# Fitting a minibinder to a pentapeptide repeat protein

How can a small helical protein grip a surface of loops, where exposed backbone lies among aromatic, polar and acidic side chains? Polar groups that give up water need new partners, while aromatic rings need close-fitting neighbours. The target here is a pentapeptide repeat-containing protein from Actinomycetota, and the binder has 74 residues. All structures and binding outcomes below are computed predictions, not measurements.

Target sequence: MRSYKLLAVTAAGLLALSGCATAGSDTPNAQEGSVVNGCKIQPNTDCKGAKLAGADLHDANLSGANLEGADLTGTNLMSSNLTNANLSGAKVWYTDLQSADLTGAKTTGAEFANANLIHATCPDGSEAVNSQCPNV

Starting binder: QKESAAARVIRSFLYHQAAQSKEGEKVYEEFLKSQKSDEKEKKKFLKKFLKENGDKVPDEMKEFLEEKKKEILN

Predicted structure:
Amino acid sequence: MRSYKLLAVTAAGLLALSGCATAGSDTPNAQEGSVVNGCKIQPNTDCKGAKLAGADLHDANLSGANLEGADLTGTNLMSSNLTNANLSGAKVWYTDLQSADLTGAKTTGAEFANANLIHATCPDGSEAVNSQCPNV
Amino acid sequence: QKESAAARVIRSFLYHQAAQSKEGEKVYEEFLKSQKSDEKEKKKFLKKFLKENGDKVPDEMKEFLEEKKKEILN
Repeated sequence: MRSYKLLAVTAAGLLALSGCATAGSDTPNAQEGSVVNGCKIQPNTDCKGAKLAGADLHDANLSGANLEGADLTGTNLMSSNLTNANLSGAKVWYTDLQSADLTGAKTTGAEFANANLIHATCPDGSEAVNSQCPNV
Repeated sequence: QKESAAARVIRSFLYHQAAQSKEGEKVYEEFLKSQKSDEKEKKKFLKKFLKENGDKVPDEMKEFLEEKKKEILN
């Protein structure tokens, strides 16, 4: 009885199989159309104020998304599409944006602290230099 | 390779510190080695980091890691 706790193993196993876009799947935890803390991961989604800290959203298509005031602390957005996204007022602390596309994103009032912008495309369309974008 | 949210924040912090000094480079390399190991070794590094540096990291990082403390210490 120790390692399997009947209900927990069964529920976790079923949820893991049915809802698990595991690391190593074609579409990890940020599968197209999945919901993370009330934020549906898709283009033009409205996720204003979403609590996405620590979420794994790599490769996500969030083009045109409203992420105004979102908490992206430590969020994995590697290789994501954030073109034309609204990041105004967002917490972009320690966020992994490696190879992300931020072209046209609104960043007014966003807080970029120790974000990883290696190979990212900046809001002005330029490539990040030394893991930094102009005006972020 | 599944990276925990705490590990990701610590990695981003240490990456930035590595640009500041050779000592930062060494700590970053040690972190990378620990995160390629099994879960016990990954958590061992994270626990050590919190104990040695938890009061020295920026306040916003400290707040985040406090929220993840149960995951790290267990």

The starting design meets the target with helices 1 and 4, and is the first running best against which a variant is compared.

## 1. R8E

In which direction does R8E, in helix 1, move binding?

Sharply downward, by prediction. Binder R8 hydrogen-bonds to the backbone of target G54 and G74 and lies against N76 and D96. With glutamate, no reliable complex emerges. The likely reason is that glutamate cannot donate hydrogen bonds to backbone carbonyls and brings negative charge near D96. R8 stays.

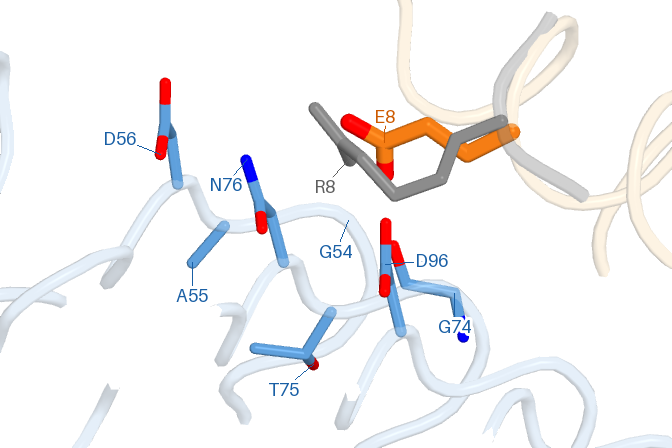
R8E near target G54, G74, N76 and D96, with the old side chain gray, the new one orange and target residues blue. These views use one predicted model apiece and draw its polar contacts as dashes; only those that persist from model to model count as bonds in the text.

## 2. K42R

Would you expect K42R, in helix 3, to loosen the binder's hold?

No, the predicted hold tightens. Neither lysine nor arginine keeps a steady contact with the target, and both are positive. The binder settles into a different position, but the contacts do not explain the gain. K42R joins the running best.

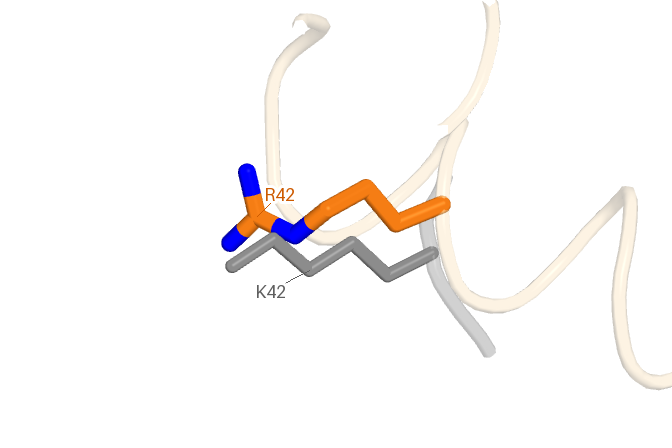
K42R, with no target residue near enough to draw.

## 3. S12N

Does S12N, in helix 1, favour or disfavour binding?

It favours predicted binding. Serine only rests against target Y94. Asparagine keeps that contact and, as the pose adjusts, adds hydrogen bonds to the Y94 backbone and to target N116. Its longer reach and its amide, which both donates and accepts hydrogen bonds, appear to suit this polar pocket. N12 is carried forward.

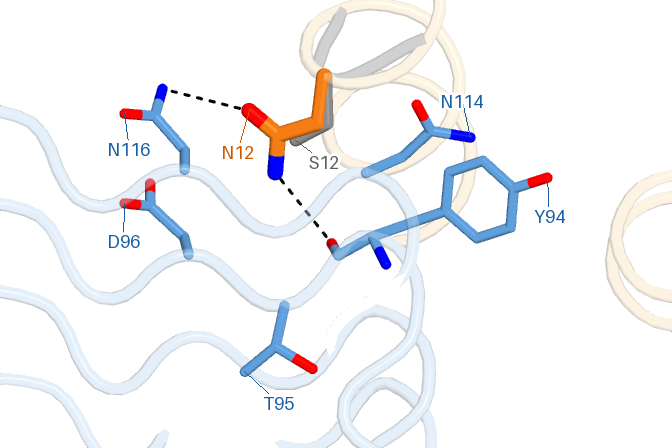
S12N beside target Y94, N114 and N116.

## 4. K2N+N12S+H16Y

What does K2N+N12S+H16Y do to the interaction?

It greatly loosens the modelled interaction, leaving no dependable pose. Binder K2, in the opening loop, has no steady contact to lose. N12S gives up the asparagine's two hydrogen bonds, while H16Y replaces a helix 1 histidine that touches target N114 and bonds to the A115 backbone. Earlier designs dock with S12, so that reversal alone probably does not explain the collapse. None of the three is kept.

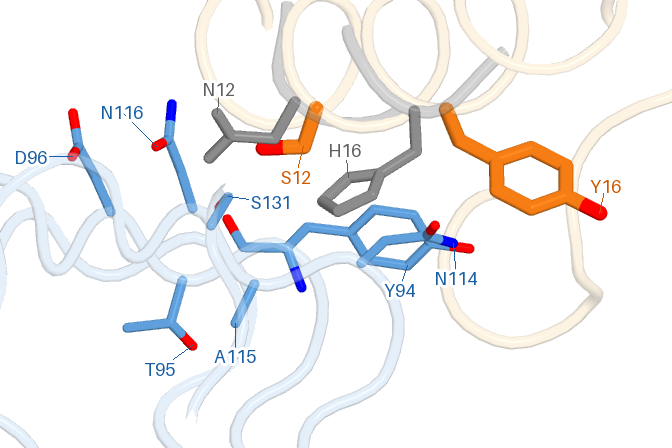
H16Y and N12S near target Y94, N114, A115 and N116.

## 5. H16Q

Which binds more tightly, the H16Q variant or the running best?

The running best, in the prediction. Glutamine still touches target N114 but loses histidine's hydrogen bond to the A115 backbone. The binder also shifts, parting its Y15 from target S131. The rigid imidazole may present its donor better than a flexible amide does, and H16 remains.

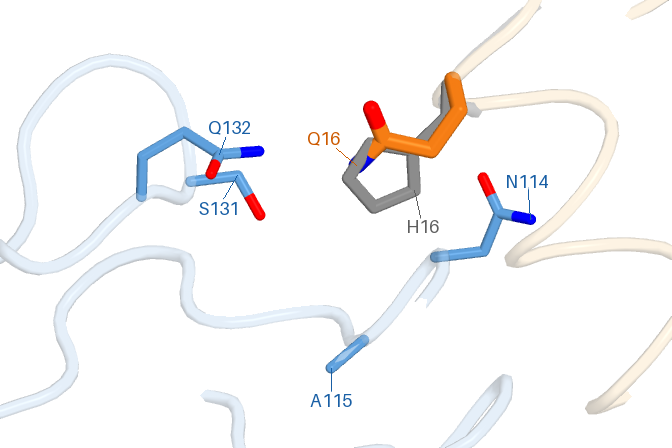
H16Q beside target N114, A115 and S131.

## 6. Y15L+M61W+F64M

What is Y15L+M61W+F64M likely to do to binding?

It is expected to diminish it severely. In the running best, Y15 of helix 1 covers target I118 and S131. In helix 4, M61 meets target Y94, and F64 lies over A53, G54 and T73. All three replacements are hydrophobic, yet the variant finds no convincing placement. Shape may be the trouble, though no single substitution can be blamed. The set is dropped.

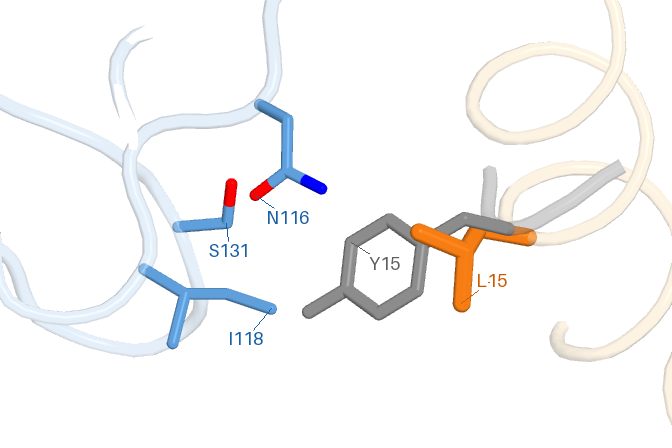
Y15L near target N116, I118 and S131.

## 7. S21T

In which direction does S21T, in the loop after helix 1, move binding?

Predicted binding shows no real change. Neither residue steadily touches the target, so threonine's extra methyl group presumably has little to act on. S21 is retained.

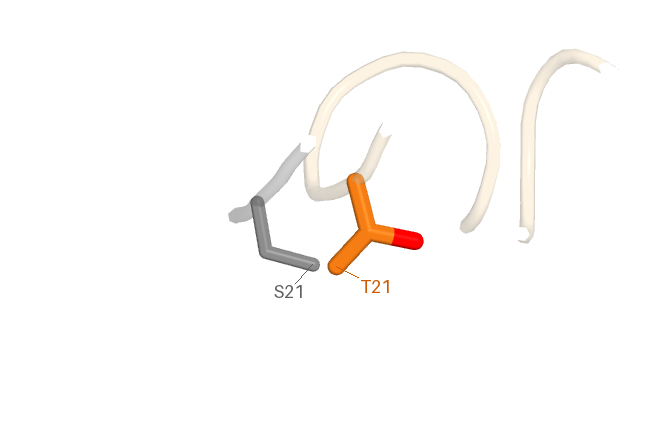
S21T, with no target residue within drawing range.

## 8. K2S

Would you expect K2S to loosen the binder's hold?

No, the computed hold is about the same. Neither lysine nor serine finds a lasting partner on the target, suggesting that this design depends little on the charge at position 2. The running best keeps K2.

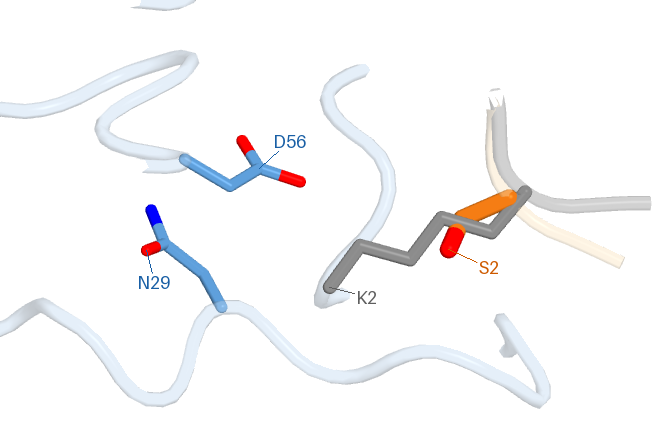
K2S near target N29 and D56.

## 9. N12M+P58G+F64T

Does N12M+P58G+F64T favour or disfavour binding?

It strongly disfavours predicted binding, and the docking becomes uncertain. Methionine cannot reproduce the hydrogen bonds from binder N12 to target Y94 and N116. Glycine adds flexibility to a loop where P58 only grazes Y94, and threonine offers much less surface than F64 lays over target A53, G54 and T73. Any of these could contribute, and none is adopted.

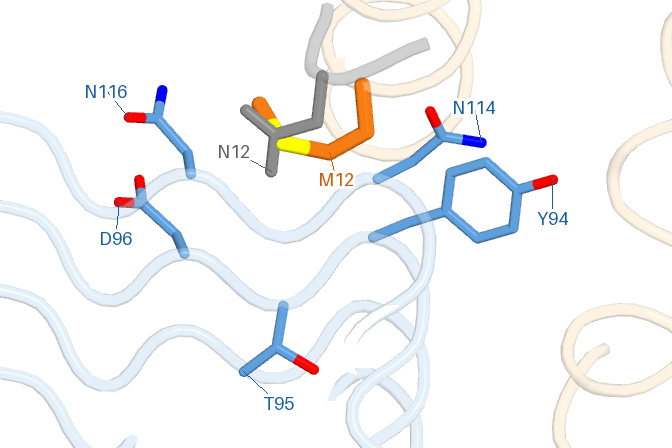
N12M among target Y94, D96 and N116.

## 10. V9L+R11H+F13L

What does V9L+R11H+F13L, all in helix 1, do to the interaction?

It loosens the predicted interaction drastically, with no trustworthy complex remaining. Binder V9 and F13 both press on target Y94, and R11 forms a salt bridge with target D96. Leucines would reshape the seat for the tyrosine ring, while histidine, shorter and mostly neutral, is a poor stand-in for arginine. These effects cannot be separated here. The running best stands.

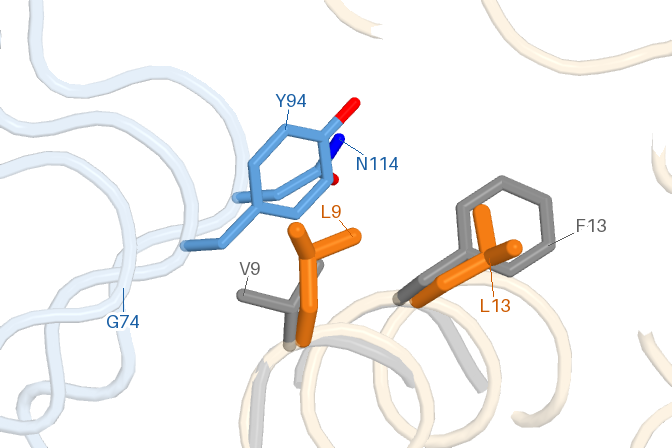
V9L and F13L near target G74, Y94 and N114.

## 11. R8Y+E60L+F64M

Which binds more tightly, the R8Y+E60L+F64M variant or the running best?

The running best, by a wide predicted margin. The variant has no well-defined pose. It removes the arginine that bonds to the target G74 backbone beside D96, the helix 4 glutamate that touches target W93 and hydrogen-bonds to Y94, and the ring of binder F64. Exchanging polar partners for largely hydrophobic ones plausibly leaves target groups unsatisfied. All three substitutions are discarded.

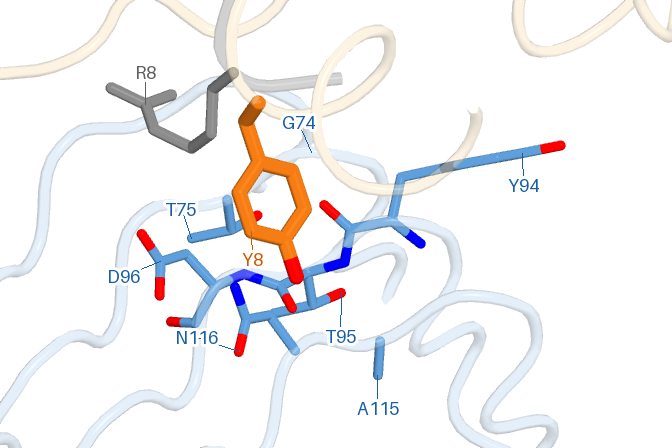
R8Y near target G74, Y94 and D96.

## 12. R8E+N12E+Y15W

What is R8E+N12E+Y15W likely to do to binding?

It is predicted to diminish it greatly, and no credible docking survives. Two carboxylates replace hydrogen-bond donors near target D96, and a larger ring replaces binder Y15 over target I118 and S131. R8E alone undoes the starting complex, so it may suffice here, and little can be concluded about the other two. Nothing is carried forward.

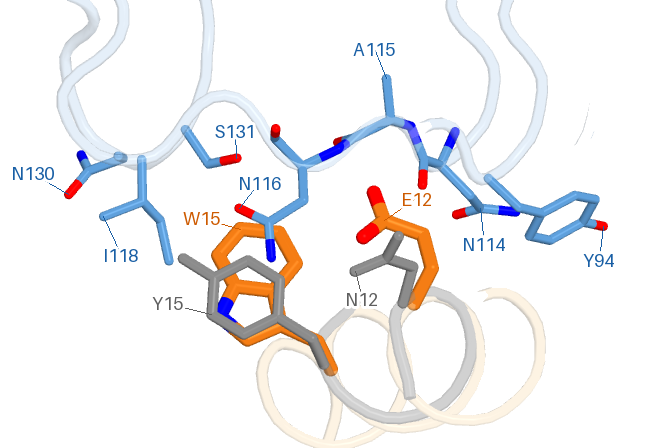
N12E and Y15W near target Y94, N116, I118 and S131.

## 13. K2H

In which direction does K2H move binding?

Neither way, as modelled. Where lysine has no steady contact, histidine brushes target P28 and D56, apparently too lightly to matter. K2 stays.

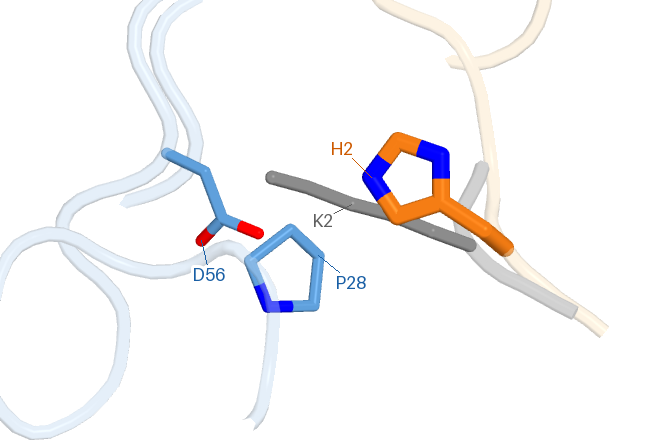
K2H beside target P28 and D56.

## 14. E60H

Would you expect E60H, in helix 4, to loosen the binder's hold?

No, the predicted hold is essentially unchanged. Although the binder moves, histidine does what glutamate does, lying against target W93 and Y94 and hydrogen-bonding to Y94. This suggests that the position can do without negative charge if those contacts persist. The running best keeps E60.

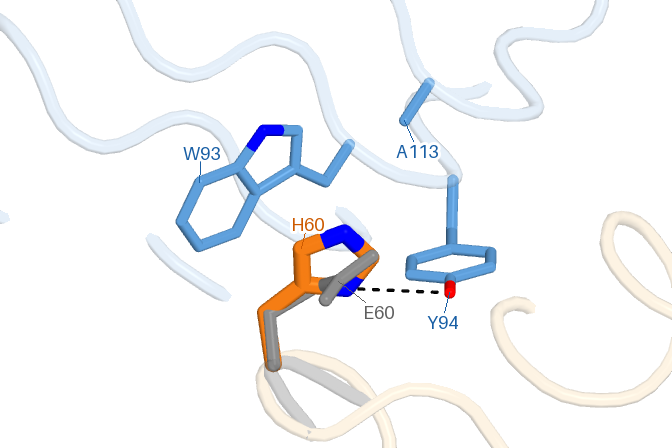
E60H against target W93 and Y94.

## 15. R11Y

Does R11Y, in helix 1, favour or disfavour binding?

It heavily disfavours computed binding. The salt bridge to target D96 disappears, and tyrosine instead meets L14 and L17 in the target's N-terminal helical region. In the altered pose, binder Y15 and A18 reach target L7, and binder E3 moves away from the like-charged D96 to touch L17, while Y15 loses target S131. The new packing apparently cannot repay the lost charge pair. R11 remains.

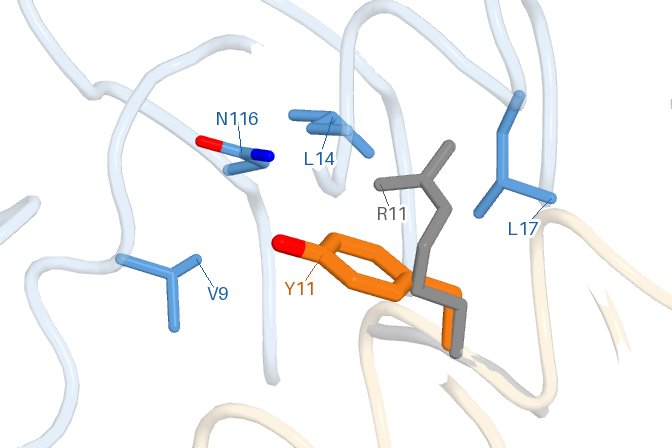
R11Y near target L14, L17 and N116.

## 16. S4T+F13Y+Y15L

What does S4T+F13Y+Y15L do to the interaction?

It tightens the predicted interaction. Position 4, in the binder's opening loop, makes no steady contact before or after. Y13 lies on target Y94 as phenylalanine does. L15 keeps target I118 and trades S131 for Y4, L7 and N116.

The pose shifts as well: binder H16 gains a hydrogen bond to target Y4, A18 meets target L7, and A19 pairs backbone to backbone with target R2. Leucine may help the target's N-terminal region nestle against helix 1 while R11 keeps its salt bridge, but the credit belongs to the set. Y15L also appears in variant 6, whose failure may therefore stem from its helix 4 substitutions. All three are kept.

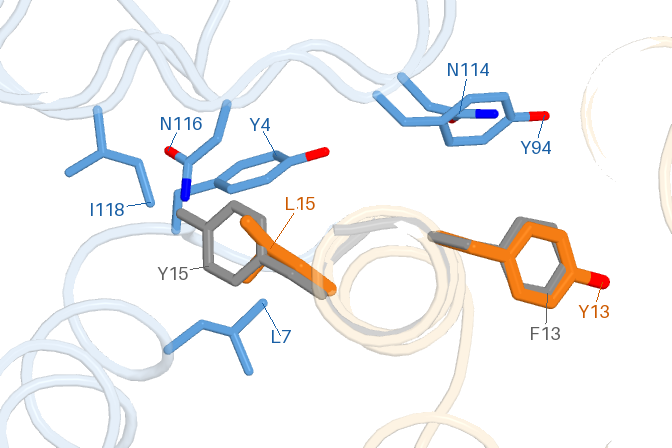
Y15L and F13Y among target Y4, L7, Y94, N116 and I118.

## The resulting design

The best design overall carries S4T+S12N+F13Y+Y15L+K42R. It is predicted to bind far better than the start, with a confidently modelled interface.

Final binder: QKETAAARVIRNYLLHQAAQSKEGEKVYEEFLKSQKSDEKERKKFLKKFLKENGDKVPDEMKEFLEEKKKEILN

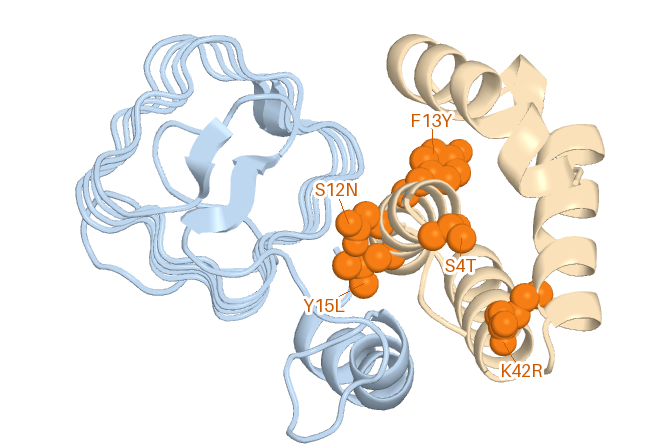
The final complex, with the target pale blue, the binder pale orange and side chains that differ from the start as orange spheres.

## What this target wants

The predictions favour a polar core on binder helix 1: arginine at 8 for the target G74 backbone, arginine at 11 for D96, asparagine at 12 for the Y94 backbone and N116, and histidine at 16 for the A115 backbone.

Around this core they favour close packing. Binder V9, an aromatic residue at 13 and M61 surround target Y94, joined by a hydrogen-bonding glutamate or histidine at 60. F64 covers target T73, though it is never varied alone. In the final model, binder L15 and A18, with Y28 and L32 of helix 2, meet the target's hydrophobic N-terminal region. Binder E25 and K2 form salt bridges with target R2 and D56 respectively, although position 2 tolerates serine or histidine in an earlier design. Arginine at 42 is favoured for no evident reason.

The models argue against glutamate at 8, tyrosine at 11 and, less strongly, glutamine at 16. More broadly, they caution against giving up a hydrogen bond or salt bridge in this core for extra hydrophobic contact.